Client: My target is prefoldin subunit alpha from a Nanoarchaeota archaeon: MEEQELMLKLGMYEQQIRQLQQQFQAVDEGITELTSIDFGLDEIKGSTGKEILVQIGRGIFVKAEIRSEDLIVNIGNKNLVKKDVPETKRILREQIVKLESVKKELAEKMDEIQEEAKNMILAAQKE

The starting design is an 81-residue minibinder: SEIEEAEELVELLRELIETLERRIERRGGGDGASAQQPRLILAYLRIQFRLAQQLVDIQRRQRRRDFERLRENLRWRIRPA

This is the structural model for those sequences.
Amino acid sequence: MEEQELMLKLGMYEQQIRQLQQQFQAVDEGITELTSIDFGLDEIKGSTGKEILVQIGRGIFVKAEIRSEDLIVNIGNKNLVKKDVPETKRILREQIVKLESVKKELAEKMDEIQEEAKNMILAAQKE
Amino acid sequence: SEIEEAEELVELLRELIETLERRIERRGGGDGASAQQPRLILAYLRIQFRLAQQLVDIQRRQRRRDFERLRENLRWRIRPA
């Protein structure tokens, strides 16, 4: 009776860890994407007049010429504003910091579940 | 290194889980009281196995992403028409 309740709880912990791991992976993928964009923006400095390939669809590119180093940035709800590269990189880095904090919270939750599972097993073994 | 330690832990846990599964199967799931403690330990080991795999996955992803960052910077070069 008590052991059966313990097995159910450990099963619930495994499922919670699985869900937390999926969230962790999604956040980590977001950080990678933002970091890639942050590094890529370095290529905009000094680029006025350069011809580039711009992706307009999957595997489809058009030739374009960079006319300005200023960026057009969606700041939410499709609100497009002009920002320079340094300000845009600052925004990206702020988002990365927030996502790193979310990753830390997810890892802490997984550690708490692991500790509780350990304590439950140790308590059960004392008999 | 940390990744090698995590990989060793994953392998150890896999072996313990397999051994315990075989032990439970040999008993045929017989006496519920005698089989419940090994199954409880098995449930706990599965939790530990998932956490160990996460450590390996995190470290491999970080190594892969460092390579991707370098490659992405190099690929933004503009090509002449």

How does it sit?

Consultant: Its second helix lies along the target's helices. Binder L40, A43 and I47 cover the patch around target L10, while binder Y44 rests against target A117, K118 and I121. Farther along, binder L51 meets target I17, and the binder's tail reaches target E51 and I52 on a strand. All structures and binding effects here are computed predictions, with no experimental measurement behind them.

Client: What happens with L40→A, R50→H and A81→K in the binder?

Consultant: This variant comes out behind in the prediction, so the start remains the working design. Binder L40 nestles among target L6, M7, L10 and I121, R50 forms a salt bridge with target E14, and A81 only grazes the target. The variant cannot be placed reliably, but shrinking the leucine and removing the arginine's charge could both cost it.

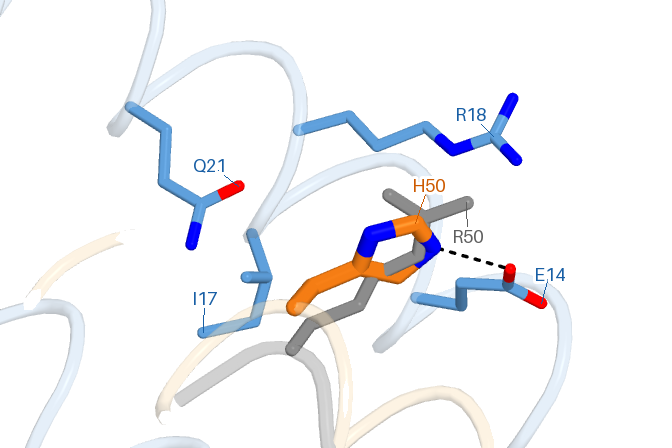
R50→H near target E14, I17, R18 and Q21, with the old side chain gray, the new one orange and target residues blue. Here and below, any dashes link polar atoms that lie close in one sampled model; only those that persist from model to model count as bonds in the text.

Client: And I47→W, Q48→D and I78→H?

Consultant: They are predicted to destabilize the complex and are dropped. Binder I47 lies against target L10 and E14, Q48 hydrogen-bonds to target Q114, and I78 leans on the strand. The new contacts are uncertain. Tryptophan may be too bulky, though any of these mutations could be responsible.

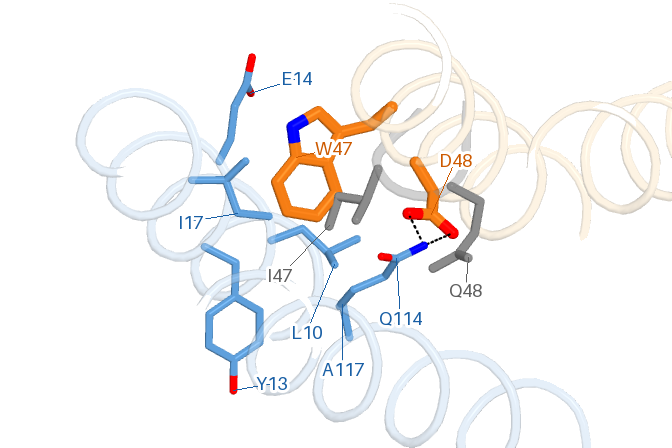
I47→W and Q48→D beside target L10, Y13, E14 and Q114.

Client: What about I47→F alone?

Consultant: It comes out ahead in the prediction and becomes the working design. The phenylalanine keeps target L10 and E14 and adds Y13 and A117, suggesting that its ring fills the space between the target's helices better. The binder also shifts: its R39 trades contact with target M7 for a salt bridge to E3, and its Q37 hydrogen-bonds to the backbone of target Q125.

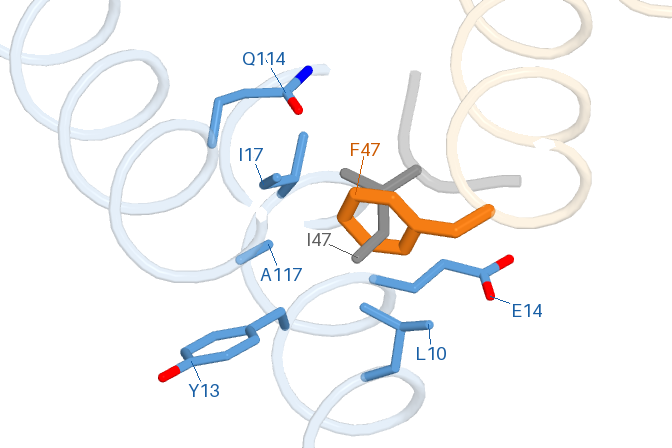
I47→F among target L10, Y13, E14 and A117.

Client: How do R39→Y, Q48→N and Q62→R fare?

Consultant: They fall far behind in the prediction and are set aside. Tyrosine cannot replace binder R39's salt bridge to target E3, and asparagine may be too short for Q48's hydrogen bond to target Q114. Binder Q62 only skims target Q25 and E29. Without a dependable model of the variant, these explanations remain inferences.

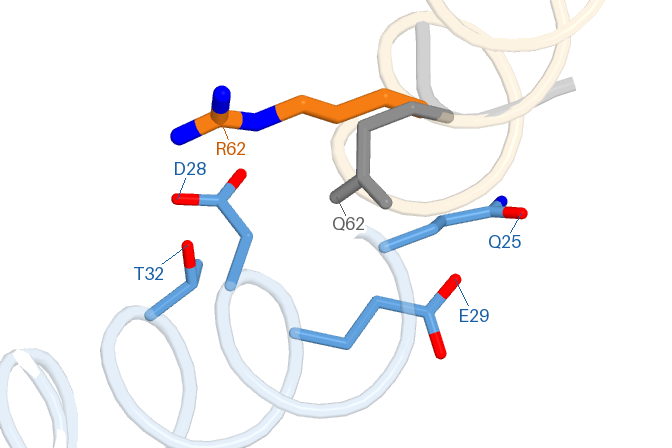
Q62→R laid onto the earlier design's pose, near target Q25, D28, E29 and T32.

Client: What do Q36→R, A43→M and R77→P do?

Consultant: Together they are predicted to stabilize the complex, and all join the working design. Binder Q36 hardly reaches the target, whereas R36 forms a salt bridge with target E127 and hydrogen-bonds to the backbone of target M1 and A124. Where alanine meets only target M7, the flexible methionine also covers E3, L6 and L10. In the tail, proline gives up a salt bridge to target E43. The helix gains plausibly outweigh that loss, but the credit cannot be divided.

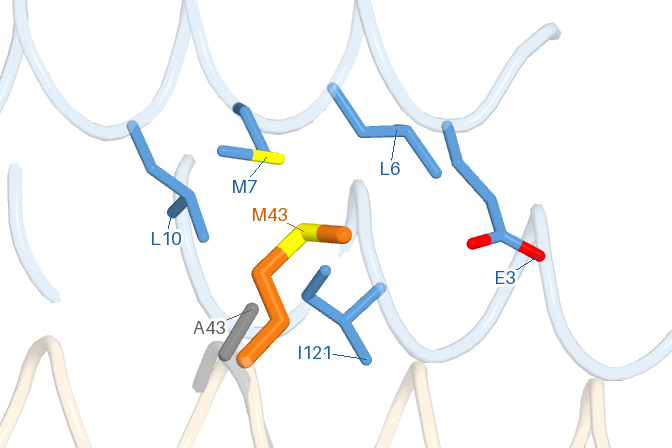
A43→M beside target E3, L6, M7 and L10.

Client: And R39→E by itself?

Consultant: The variant comes out behind in the prediction, so R39 stays. Its salt bridge with target E3 gives way to neighboring negative charges. Repulsion is the likely cause, and a new hydrogen bond from binder Q62 to target D28 apparently fails to compensate.

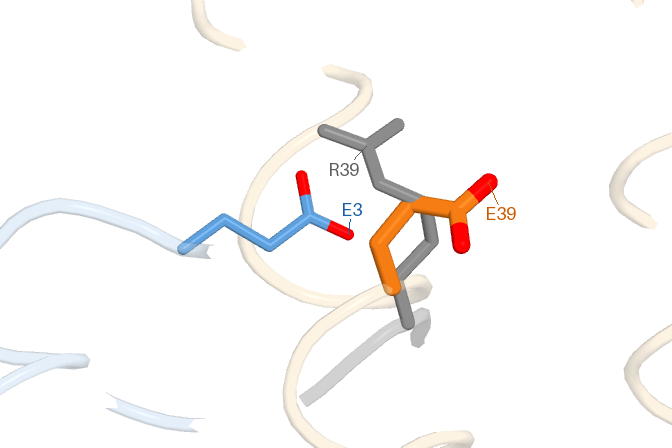
R39→E next to target E3.

Client: What about Q48→N, L51→E and Q54→E?

Consultant: These are predicted to destabilize the complex greatly, and none is kept. Binder L51 sits against target E14 and I17, Q54 hydrogen-bonds to target R18 and Q21, and Q48 to target Q114. No trustworthy arrangement emerges afterward. An acid at position 51 probably suits neither the hydrophobic isoleucine nor the glutamate facing it.

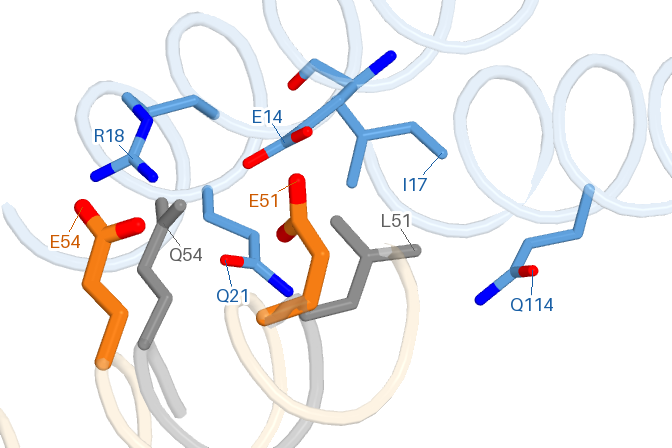
L51→E and Q54→E laid onto the earlier pose, near target E14, I17, R18 and Q21.

Client: How does F47→A compare?

Consultant: It lands far behind in the prediction, so F47 remains. A methyl group can hardly span target L10, Y13, E14 and A117 as the ring does, and the binder's placement becomes uncertain. Because this mutation stands alone, it is good evidence that position 47 anchors the modelled interface.

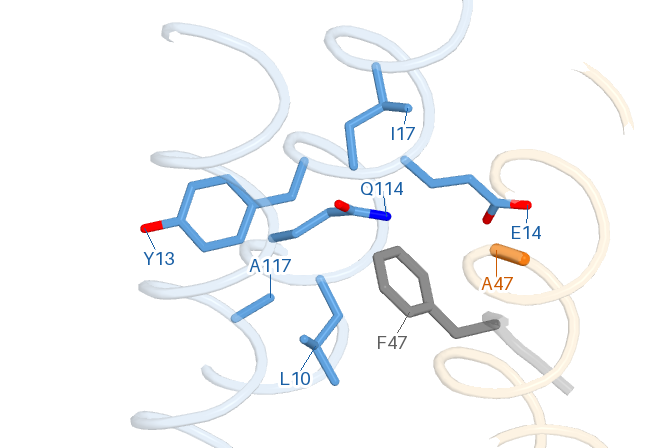
F47→A among target L10, Y13, E14 and A117.

Client: And M43→Y, Y44→Q and Q62→H?

Consultant: A large destabilization is predicted, leaving the working design unchanged. Binder M43 covers the patch around target M7, Y44 lies against target K118 and I121, and Q62 makes little contact. The new geometry is unresolved, but a rigid ring at 43 may fit poorly, while glutamine at 44 offers less hydrophobic surface.

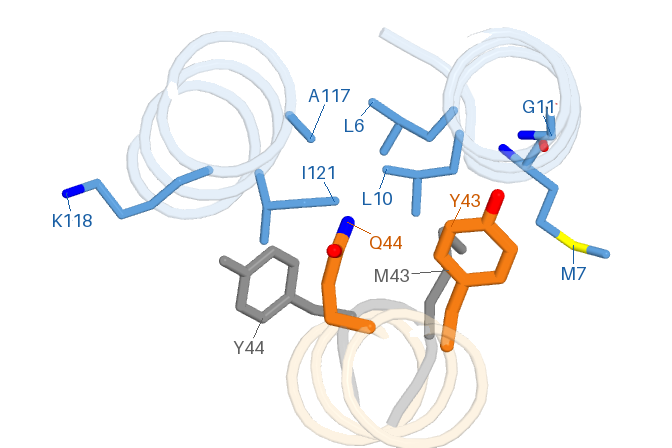
M43→Y and Y44→Q laid onto the earlier pose, near target M7, L10, K118 and I121.

Client: What comes of M43→F, F47→Y and L51→T?

Consultant: That variant comes out far behind in the prediction and is discarded. It alters the binder's hydrophobic row facing target M7, L10, Y13 and I17, and has no reliable placement. Burying hydroxyl groups at 47 and 51 could be costly, as could fitting a ring at 43.

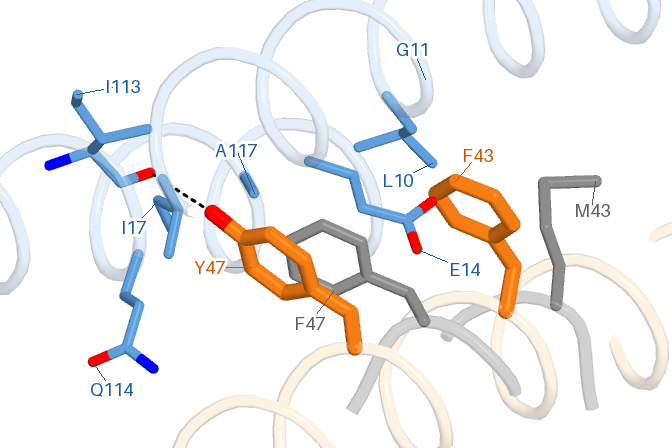
F47→Y and M43→F near target L10, G11, E14 and A117.

Client: How about Q37→N, Q54→S and R79→Q?

Consultant: The prediction puts this variant ahead, and it becomes the working design. Binder N37 keeps the contact with target Q125 and adds a hydrogen bond to it. S54 loses glutamine's hydrogen bonds to target R18, but still touches it and bonds to target Q21. In the tail, where R79 only brushes the strand, Q79 pairs backbone to backbone with target L53. Binder L51, I58 and Q62 also gain contacts with target Q21, Q22 and Q25, respectively, so the combination may seat the helix better.

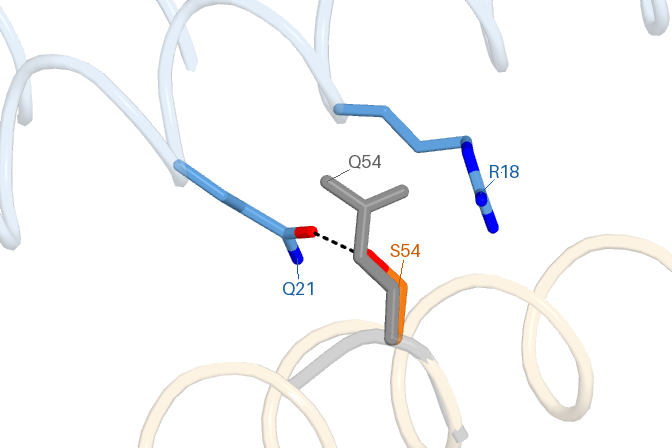
Q54→S beside target R18 and Q21.

Client: What happens with Y44→F, Q59→M and I78→W?

Consultant: They come out about level in the prediction and are not adopted. Binder F44 keeps target K118 and I121 and adds A117, W78 rests on target I52 just as isoleucine does, and M59 finds no lasting partner. Binder L51 gains target Q114, while N37 loses its hydrogen bond to target Q125. The gains and losses may cancel.

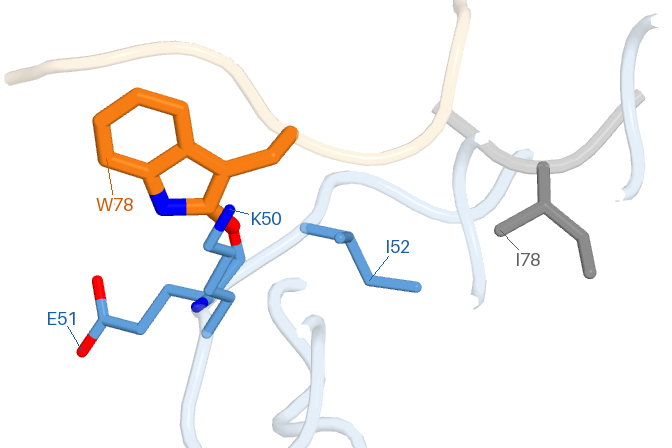
I78→W near target K50, E51 and I52, with the old binder laid onto the new pose.

Client: And Y44→F with L51→V and A81→V?

Consultant: Predicted stability is essentially unchanged, so the working design stands. Binder F44 again adds target A117. V51 keeps target I17 and Q21 but loses E14, and V81 spreads along the strand while losing alanine's backbone hydrogen bond to target E51. Elsewhere, binder F47 gains target I17 and Q48 loses its bond to target Q114. A smaller hydrophobic residue at 51 seems tolerable in this company.

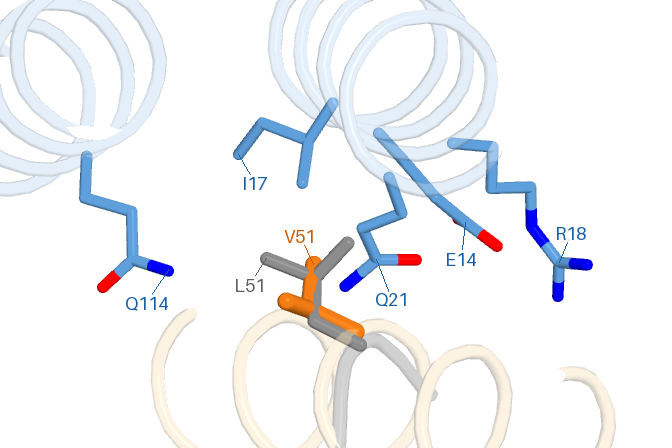
L51→V near target E14, I17 and Q21.

Client: What about L51→D, I58→H and A81→W?

Consultant: They are predicted to destabilize the complex severely and are left out. Binder L51 faces target E14 and I17, I58 lies across target Q21, Q22 and Q25, and A81 pairs with target E51. Their replacements cannot be located with confidence. Aspartate near target E14 is a plausible culprit, though the other mutations may contribute.

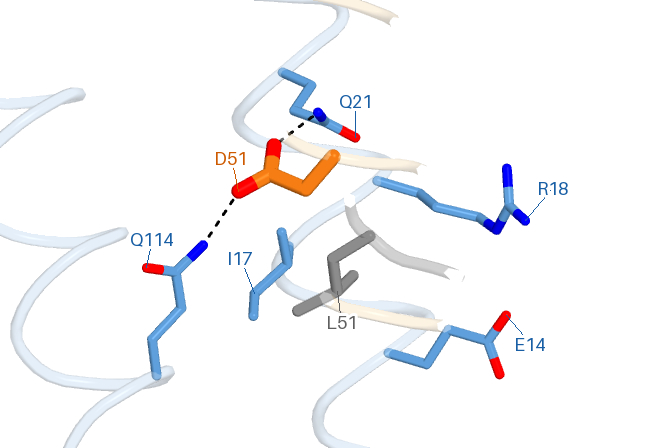
L51→D near target E14, I17, R18 and Q21.

Client: How do N37→Q, L40→F and M43→T do?

Consultant: This variant trails in the prediction and is not carried forward. Binder Q37 still touches target Q125 but lacks the hydrogen bond. F40 keeps target A124 and exchanges Q125 for E3 and L6. T43 scarcely reaches the patch that methionine covers, and the larger ring at 40 apparently does not make up the losses.

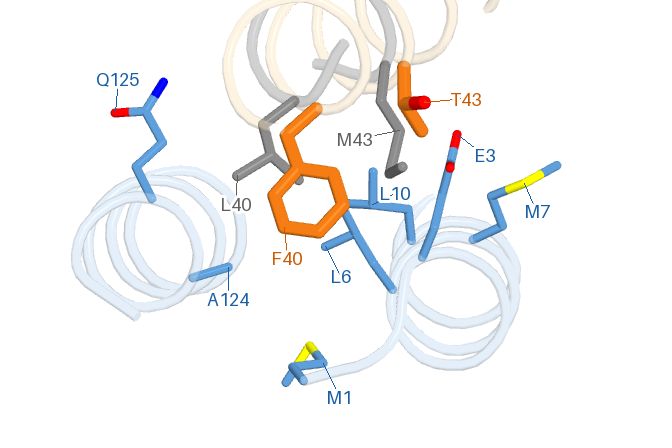
L40→F and M43→T near target E3, L6, M7, L10 and A124.

Client: And R36→Y, M43→F and F47→G?

Consultant: They come out far behind in the prediction, so none is retained. The mutations remove the charge that pairs with target E127, replace the flexible side chain over target M7, and delete the ring against target Y13. No dependable complex results. Given F47→A, glycine alone might explain that, so this says little about the other two.

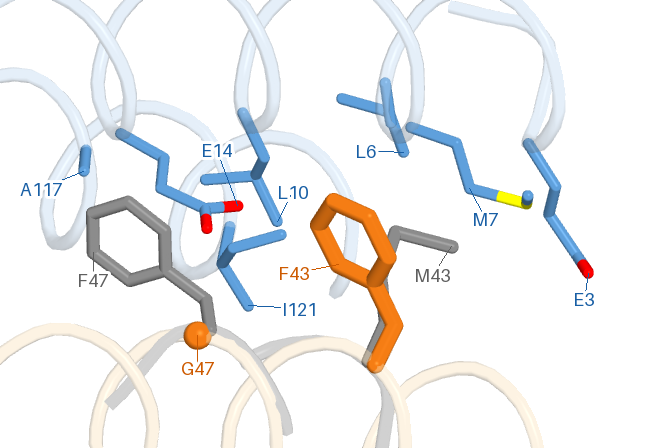
M43→F and F47→G laid onto the earlier pose, near target M7, L10, E14 and A117.

Client: What does R75→G do?

Consultant: It makes no clear difference in the prediction, and R75 stays. This binder loop residue only grazes target T32 and S36. Glycine makes no persistent contact, although binder W76 picks up target I37. The arginine probably contributes little.

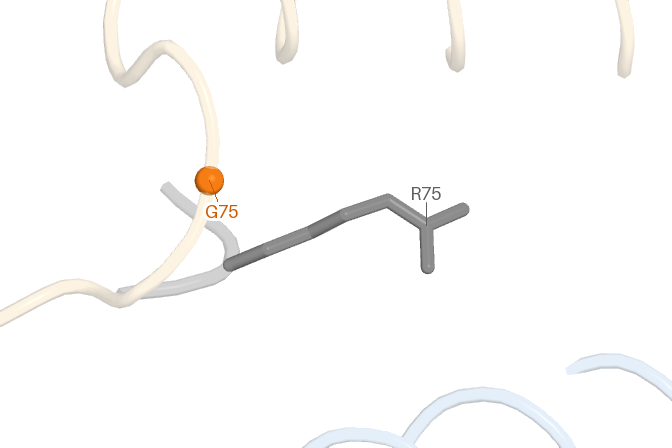
R75→G with the old binder laid onto the new pose and no target residue close enough to draw.

Client: What about R50→M, I58→V and Q59→E?

Consultant: The set is predicted to destabilize the complex sharply and is dropped. Methionine cannot keep binder R50's salt bridge to target E14, and valine offers less surface to target Q21, Q22 and Q25. Binder Q59 has little contact to lose. With the variant's placement uncertain, the contacts cannot show which mutation matters most.

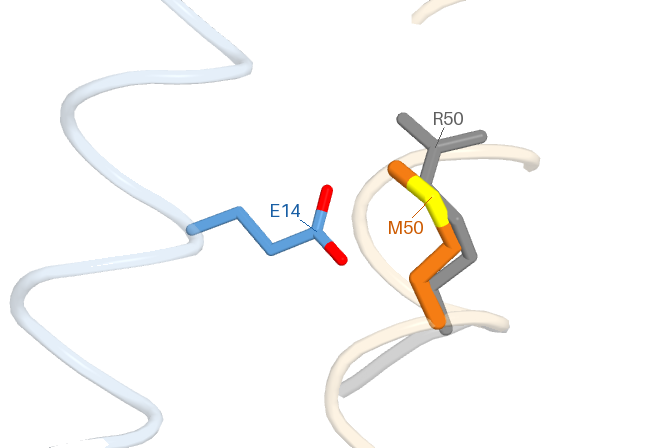
R50→M laid onto the earlier pose, beside target E14.

Client: Which design is best overall?

Consultant: The one carrying Q36→R, Q37→N, A43→M, I47→F, Q54→S, R77→P and R79→Q. It comes out far ahead of the start in the prediction, with a confidently modelled interface. Its sequence is: SEIEEAEELVELLRELIETLERRIERRGGGDGASARNPRLILMYLRFQFRLAQSLVDIQRRQRRRDFERLRENLRWPIQPA

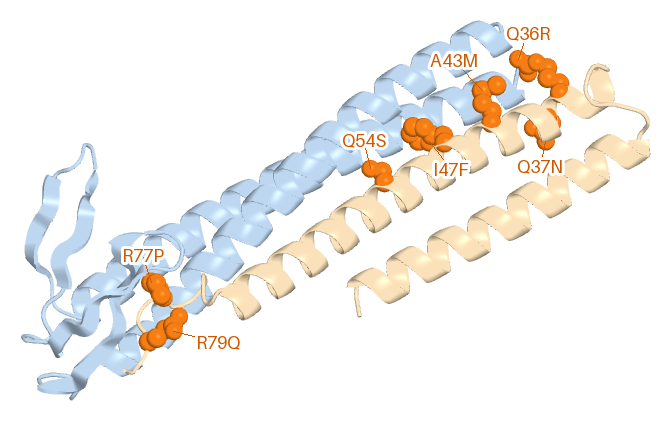
The final complex, with the target pale blue, the binder pale orange and side chains that differ from the start as orange spheres.

Client: So what does this target want from a binder?

Consultant: The predictions favor a helix with a hydrophobic face and well-matched charges around it. The clearest evidence, from single mutations, supports phenylalanine at binder position 47, against target L10, Y13, E14 and A117, and arginine over glutamate at 39, facing target E3.

Combined mutations suggest a long, flexible hydrophobic residue at binder 43, an aromatic ring at 44, and aliphatic side chains at 40, 51 and 58. They also favor arginines at 36 and 50 for target E127 and E14, and hydrogen-bonding residues at 37, 48 and 54 for target Q125, Q114 and Q21. The tail pairs with the target's strand through its backbone and appears more tolerant of side-chain changes.

The predictions argue against shrinking binder 47 or putting an acid at 39. Less certainly, they also disfavor acidic or polar residues at 51, and rings or short side chains at 43.